# Reading a minibinder's interface with FAM3D, mutation by mutation

A phenylalanine sits just after a proline, where a loop runs into a strand, on the surface of FAM3 metabolism regulating signaling molecule D (FAM3D). Around it, this amniote protein presents more prolines, other aromatic rings and scattered charges. That surface was the site for a 63-residue minibinder.

Target sequence: MRKLRYKETEDLPQGNPAGRRRSSHHAGAPGGCQQAPPGPHKAAVAQEKGVEKTKCGLSKPCPENFFSFKLSSGAANVVGPSMCFENHLIMSPVKNNVGRGLNIALVNGSTGTVQRESSFDMYSGEPTALVKFLKEIQEGVLVLVASYDDPGTKMNDEIRNLFSNLGSSYAKQLGFRDSWVFLGAKDLKSKSPFEQFLKNDPNTNKYEGWPELLELEGCVPRKVF

Starting binder: SMFESFKKQLEEQKKRGLKPDEKIQAKDENGFALLRIGKSKPPEMIDHAIEFVENLIKEEEKQ

Structure prediction before any mutation:
């Protein structure tokens, strides 16, 4: 059905090893419906090599001894959540490993290697599985969380407390079809700054009572201090 | 240290007041920083960011 055509909005020079021969990208505009092609602009502002070296789609690389991450909650019940950590796509719809409720990945905070990932159906699943999973989290482990559809129906005070001990400020109020993304750890000394929360409000949200997508990205320090 | 610079920047951001959808962030000279992108929860997240950086400073001092 959909044909994706790359629209070229600028020309990029290419280096040629044969001395004098250089090629420019000369991709034409798609189809004949274009009103006017973009004209040439002044000399292209060189895109930072950092865009080519960044991880997880961040606009700039993280400092030394930090890990890059990007979390997205699901949009409504249609587009599932995603989690990227140091260019590793841990959980996403295309990996078919995300589900309704809470999607959780555990990452070694020193090496940045993924230890586990799992989804927990918070609408119709058993909350005891999530309790056990959270209780097994060790110090030095980063905990990445993204909601999808409904994180709240099977939520209980024990789970809220376990997330609060991982540094969450908003798990205590997470409810039906709320949107939530969170990065925490057992050994944080205070609340995590890596948290976004949106209360589901049918009068103000974009999807008429379905959860809105939240995104959270940034740099988290490596646990080697 | 870099973390003391981050704390100072975050305190200035808090003192000025966050605009709606403003990123909570602090950067080094090269533009590398803690980044937050979102529009859901403004005031207490800046305090959490400051506390987080304060704890990083304390961890540096324990080395």
């Amino acid at each position: 059905m959909r044909k994706l055509r790359y629209k070229e909005t600028e020309d990029l020079p290419q280096g040629n090893p044969a001395g004098r021969r250089r090629s420019s990208h000369h991709a034409g505009a798609p189809g004949g419906c274009q009103q006017a092609p973009p004209g040439p602009h002044k000399a292209a502002v060189a895109q930072e090599k950092g865009v080519e070296k960044t991880k997880c789609g961040l606009s700039k690389p993280c400092p030394e001894n930090f890990f890059s991450f990007k979390l997205s909650s699901g949009a409504a019940n249609v587009v599932g959540p995603s989690m990227c950590f140091e260019n590793h796509l841990i959980m996403s719809p295309v990996k078919n490993n995300v589900g309704r409720g809470l999607n959780i990945a555990l990452v070694n905070g020193s090496t940045g290697t993924v230890q586990r990932e799992s989804s927990f159906d918070m609408y119709s699943g058993e909350p005891t599985a999530l309790v056990k999973f959270l209780k097994e989290i060790q110090e030095g482990v980063l905990v990445l969380v993204a909601s999808y559809d409904d994180p709240g129906t099977k939520m209980n005070d024990e789970i809220r407390n376990l997330f609060s001990n991982l540094g969450s400020s908003y798990a205590k109020q997470l409810g039906f079809r709320d949107s939530w993304v969170f990065l925490g750890a057992k050994d944080l000394k205070s609340k995590s700054p890596f948290e976004q929360f949106l209360k589901n409000d049918p009068n103000t949200n974009k999807y008429e009572g379905w959860p809105e997508l939240l995104e959270l990205e940034g740099c988290v320090p490596r646990k080697v201090f | 240290s870099m973390f003391e610079s981050f704390k100072k920047q975050l305190e200035e951001q808090k003192k000025r007041g966050l605009k709606p959808d403003e990123k909570i962030q602090a950067k080094d000279e090269n533009g590398f920083a803690l980044l937050r992108i979102g529009k859901s929860k403004p005031p207490e997240m800046i305090d959490h960011a400051i506390e987080f950086v304060e704890n990083l400073i304390k961890e540096e001092e324990k080395q």

Nothing here was measured: the structures were computed, and each outcome reflects how a prediction rated the variant's interface.

In the starting model, the binder's second helix lay along the target loops carrying Y170, P193 and F194, while its first helix reached target F66. Each variant was built on the working design, meaning the best one so far.

## 1. H48→Y

With H48→Y in its second helix, the binder ranked far worse. The histidine had hydrogen-bonded to target S169 and rested against K191, whereas the tyrosine variant could not be placed reliably on the target. The larger ring may have been hard to accommodate.

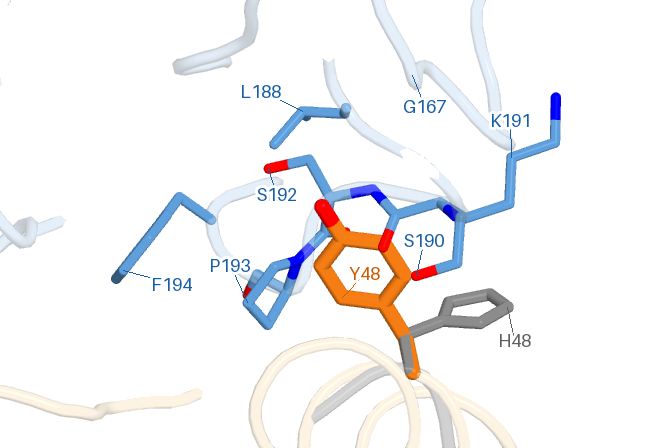
H48→Y laid onto the earlier pose near target K191, P193 and F194, with the old side chain gray, the new one orange and target residues blue. These views use one predicted model apiece and draw its polar contacts as dashes; the text goes by what most predictions agree on, which may be fewer bonds.

## 2. Q25→E and M45→Q

Predicted affinity rose with Q25→E and M45→Q, and the pair entered the working design. Binder loop position 25 had no lasting target contact in either form. In the second helix, M45 had lain against target Y170, P193 and E195, and Q45 instead hydrogen-bonded to the backbone of P193 and E195. An amide satisfying exposed backbone is a plausible explanation, though neither mutation was tested alone.

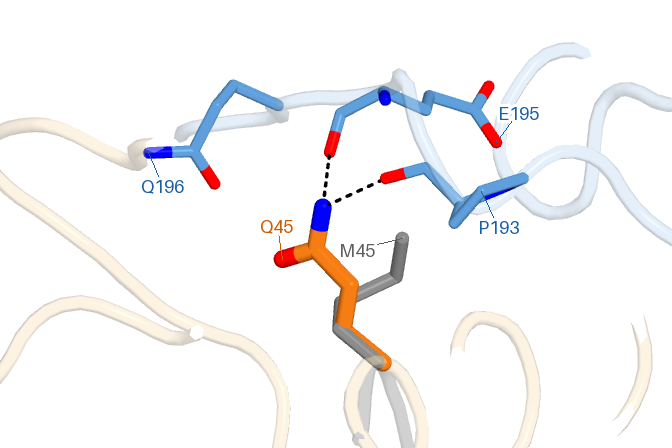
M45→Q beside target P193, E195 and Q196, with the old binder laid onto the new pose.

## 3. N30→T and E60→D

Together, N30→T and E60→D sent predicted affinity sharply down. Neither binder position, one in a loop and one in the second helix, held a steady target contact before or after, so the contacts leave the loss unexplained.

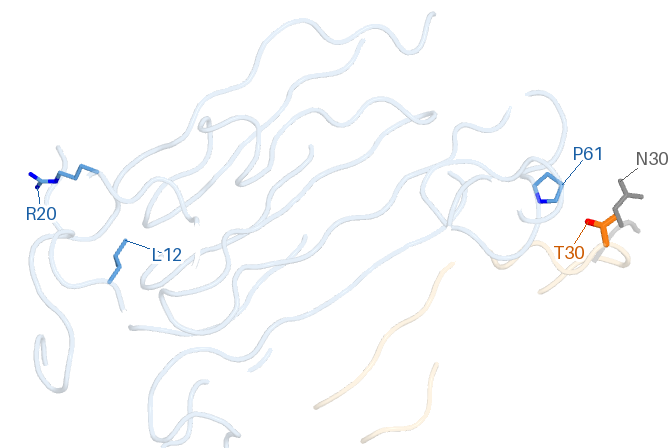
N30→T with target L12, R20 and P61.

## 4. A33→L and S40→G

The variant carrying the loop mutations A33→L and S40→G ranked far worse. A33 had only grazed target C219, and L33 also brushed P63 and E217. G40 stayed at the fringe, near target Q196 and F197. The whole binder shifted, gaining contacts through E44, H48 and E51 while F52 left target L188. Added bulk or a looser backbone could have been responsible.

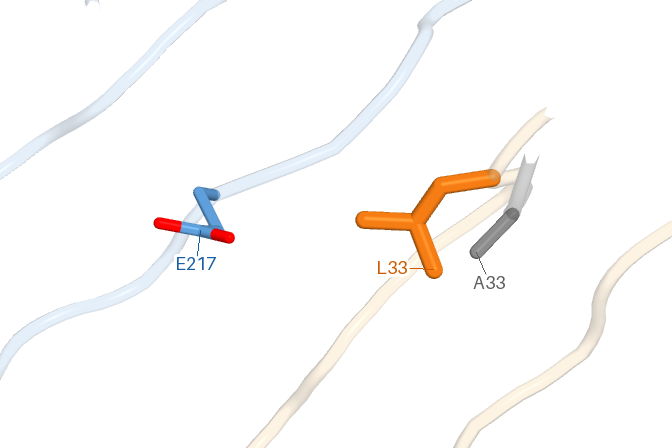
A33→L beside target E217.

## 5. P42→N

P42→N, just before the second helix, ranked better and was carried forward. Proline had leaned on target Y170. Asparagine kept that contact, reached target F197 and hydrogen-bonded to its backbone, while binder E44 also settled against Y170. A small amide probably suits this exposed stretch of strand, since proline has no hydrogen bond donor to offer.

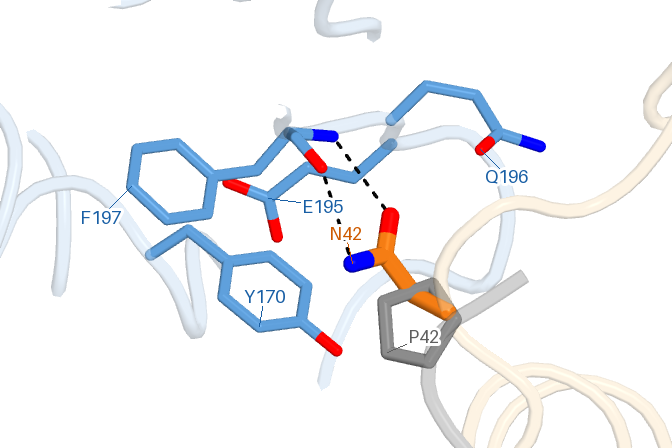
P42→N among target Y170, E195, Q196 and F197.

## 6. E44→V

Predicted affinity fell with E44→V. The glutamate, in the second helix, had both lain against target Y170 and hydrogen-bonded to it, but valine hardly reached the ring. Binder Q45 also lost its bond to the backbone of target P193. Length and a polar tip both seemed useful here.

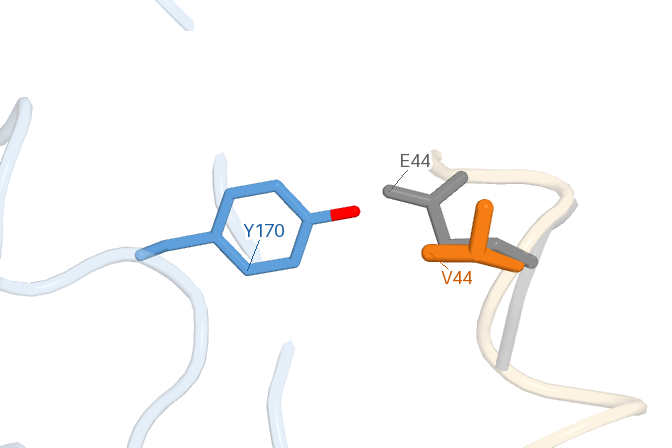
E44→V next to target Y170.

## 7. F32→L and H48→E

Combining F32→L with H48→E made the design rank far worse. Binder F32 had covered target P61, C62 and P63, while leucine met only P61. E48 kept histidine's contact with target K191 and bonded to S169, but lost P193. Binder L34 also gave up target F66 and a backbone hydrogen bond with C219, moving against P63. Either mutation could have caused the drop.

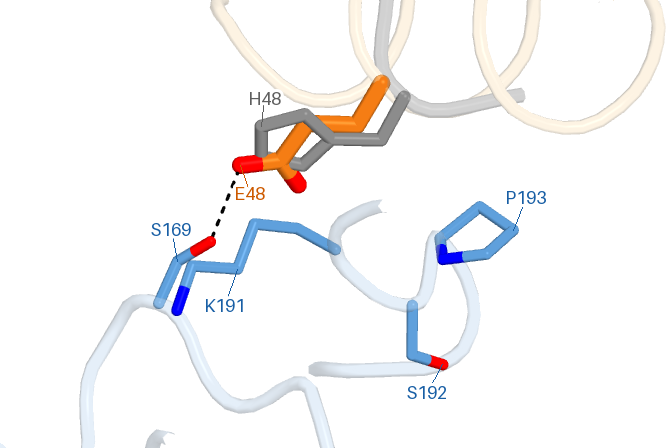
H48→E with target S169, K191, S192 and P193.

## 8. K41→R

K41→R left the ranking essentially unchanged, so lysine stayed. Both residues rested on target L214 from a binder loop. Arginine traded a backbone hydrogen bond to target Q196 for a salt bridge with E212, apparently an even exchange.

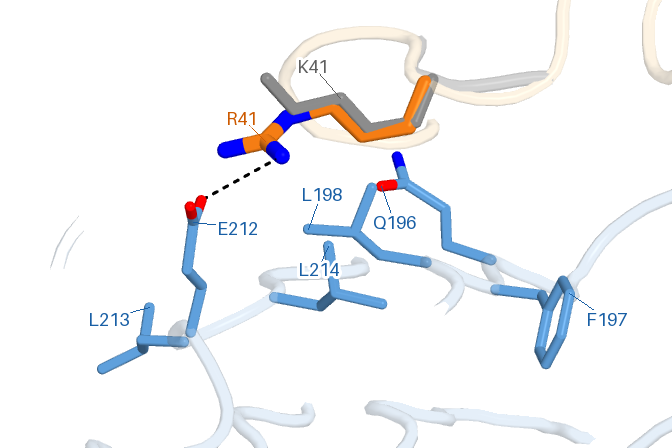
K41→R near target Q196, E212 and L214.

## 9. R36→F

In the binder's strand, R36→F raised predicted affinity and joined the working design. Arginine had made a salt bridge with target E217, a hydrogen bond to S59 and a backbone pairing with G218. Phenylalanine retained only the packing against E217, so the contacts do not explain the gain. One possibility is that an aromatic residue, generally comfortable in strands, steadied the binder.

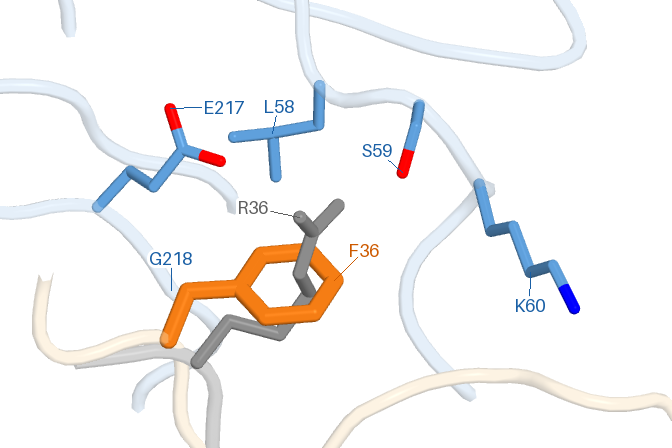
R36→F beside target S59, K60, E217 and G218.

## 10. H48→N

The H48→N variant ranked about level with the working design and was not kept. Asparagine stayed against target P193, let go of K191 and hydrogen-bonded to S169. Elsewhere, binder I37 gained a backbone bond with target E217, and binder E44 stopped packing against Y170. A compact, neutral polar residue appeared able to stand in for histidine.

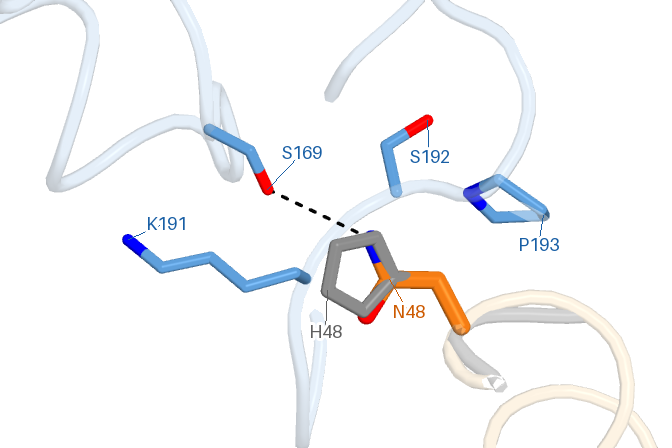
H48→N with target S169, K191, S192 and P193.

## 11. F52→R

After F52→R, the design ranked far worse. From the second helix, the phenylalanine had nestled among target P193, F194 and P221. With arginine, no dependable binding pose emerged. Those nonpolar rings probably offer a charged group little compensation for leaving water.

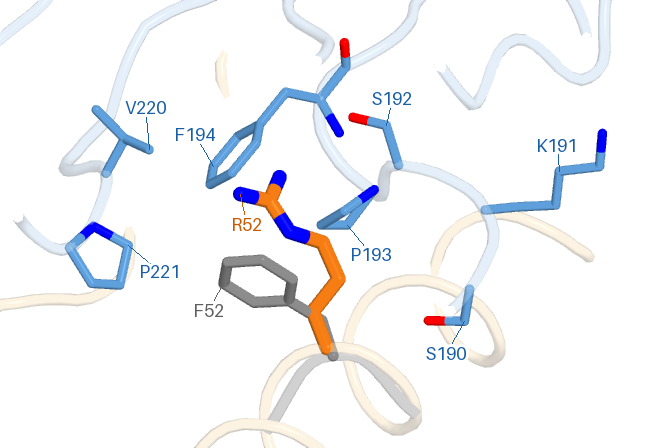
F52→R laid onto the earlier pose, facing target P193, F194 and P221.

## 12. F3→L

F3→L made little difference to predicted affinity and was set aside. The ring in the binder's first helix had touched target F66, and leucine found no regular partner, suggesting that this contact was dispensable.

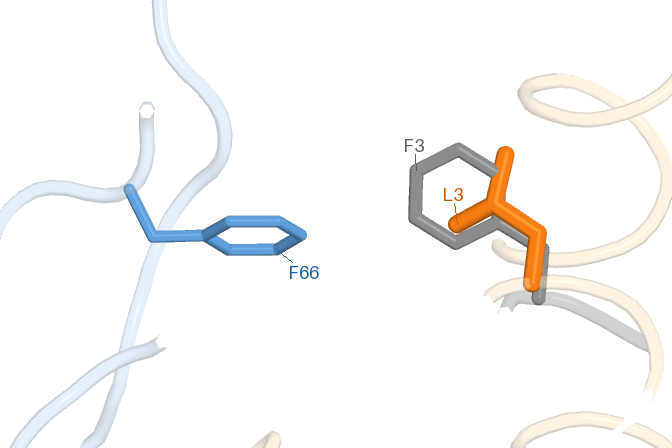
F3→L next to target F66.

## 13. N42→K and F52→L

Predicted affinity fell steeply when N42→K was paired with F52→L. K42 still met target Y170 but lost F197, including the backbone bond. L52 kept target F194 and P221 and exchanged P193 for F225. Binder Q45 also lost its bonds to the backbone of target S192 and P193. Polar and nonpolar contacts changed together, so the blame cannot be assigned.

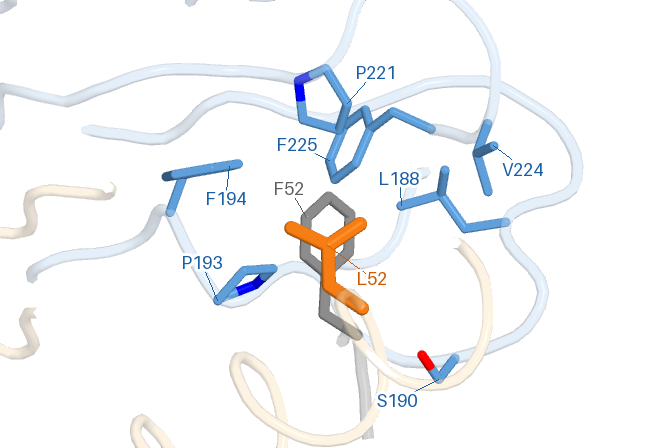
F52→L among target P193, F194, P221 and F225.

## 14. F36→Y and H48→Y

The double mutation F36→Y and H48→Y ranked worse. Where F36 had pressed on target E217, Y36 only skimmed F194, E217 and G218. Y48 kept target K191 and P193 and added a hydrogen bond to S169, but binder Q45 lost its bond to the backbone of target S192. Variant 1 casts suspicion on Y48, although this pair did not isolate it.

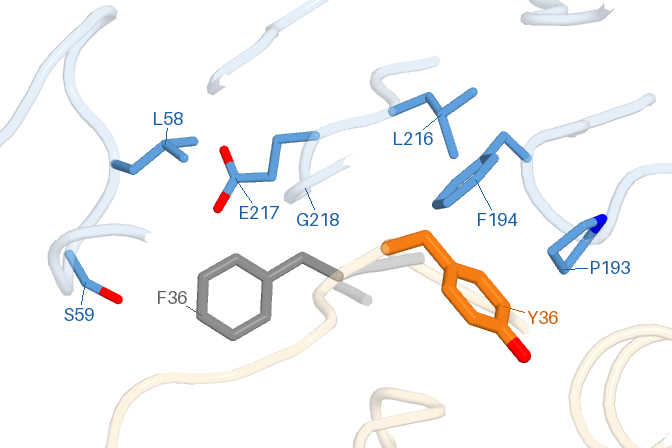
F36→Y near target F194, E217 and G218.

## 15. F32→N

Predicted affinity held steady with F32→N, and phenylalanine was retained. The ring's contact with target P61, C62 and P63 dwindled to a light touch on the prolines. Such tolerance hints that H48→E was the more damaging half of variant 7.

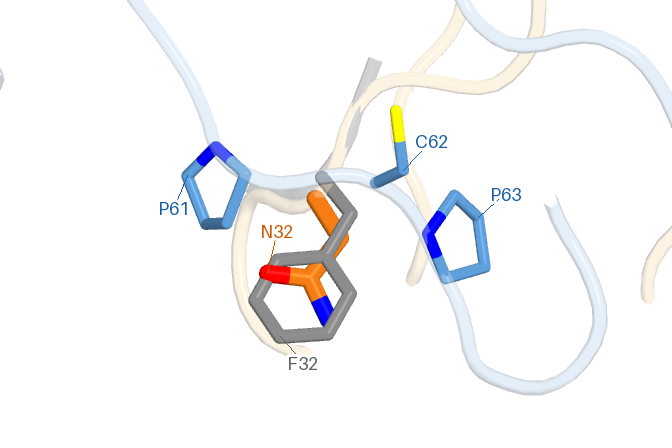
F32→N beside target P61, C62 and P63.

## 16. F32→K and F36→Y

With F32→K and F36→Y, the ranking barely moved, and neither was adopted. K32 lay along target P61 and P63. This time Y36 sat against target E217 and G218, hydrogen-bonded to S59 and paired with the G218 backbone. Unless the mutations offset each other, tyrosine was acceptable at binder position 36, which again points to Y48 in variant 14.

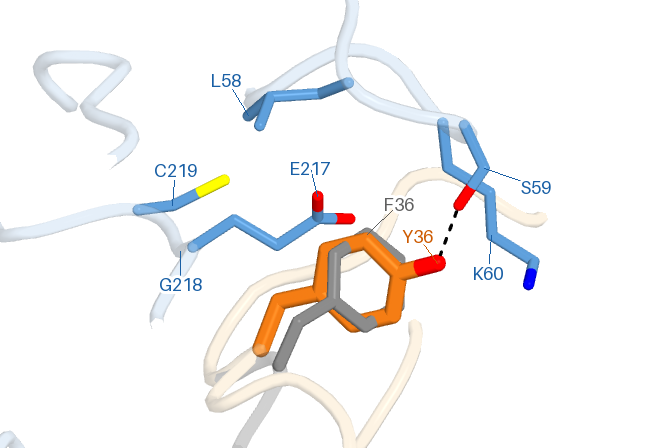
F36→Y with target S59, E217 and G218.

## 17. G38→T

G38→T ranked much like the working design, which kept its glycine. This binder loop position had brushed target Q196 and E215, and threonine made similarly faint contact with E215 and E217. There seemed to be room for a small side chain but little for it to do.

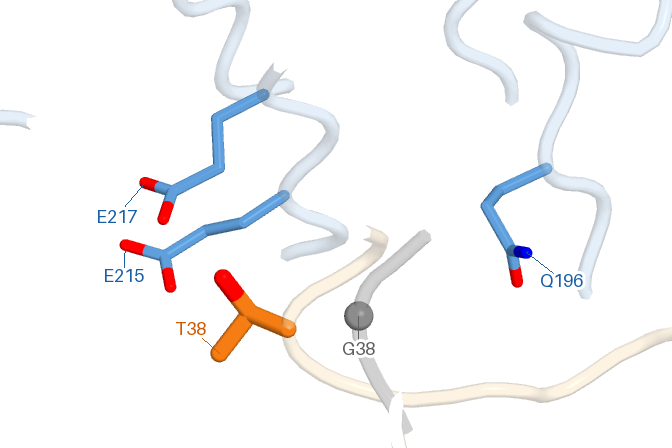
G38→T near target Q196, E215 and E217.

## The final design

The best design overall was variant 9, which carried Q25→E, R36→F, P42→N and M45→Q. It ranked far better than the start, and its interface was predicted with confidence.

Final binder: SMFESFKKQLEEQKKRGLKPDEKIEAKDENGFALLFIGKSKNPEQIDHAIEFVENLIKEEEKQ

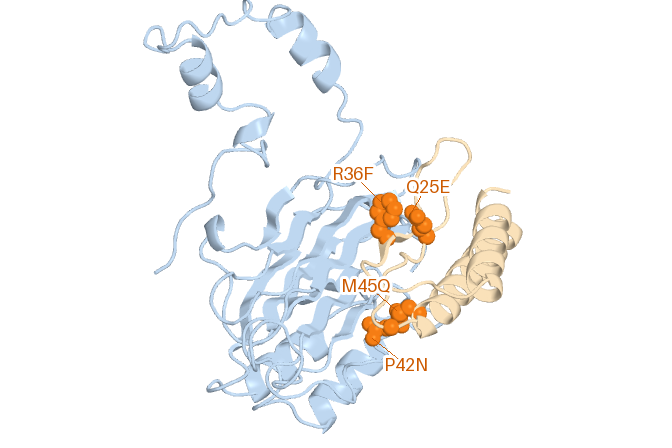
The final complex, with the target pale blue, the binder pale orange and side chains that differ from the start shown as orange spheres.

## What this target wants from a binder

The predictions favor a helix that places a large nonpolar side chain, here F52, against target P193, F194 and P221. Toward the start of that helix they favor polar groups: N42 bonding to the backbone of target F197, E44 to target Y170, and Q45 to the backbone of target S192 and P193, though Q45 was introduced only alongside E25. Binder position 48 suits histidine or asparagine, and strand position 36 prefers phenylalanine to arginine beside target E217. Binder positions 3, 32, 38 and 41 look more forgiving.

The models argue against arginine at binder position 52, valine at 44, and tyrosine or probably glutamate at 48. The pairs N42→K with F52→L, A33→L with S40→G, and N30→T with E60→D are also disfavored. Extra hydrogen bonds are no guarantee of higher predicted affinity: several variants gained one to target S169, and none of them ranked better.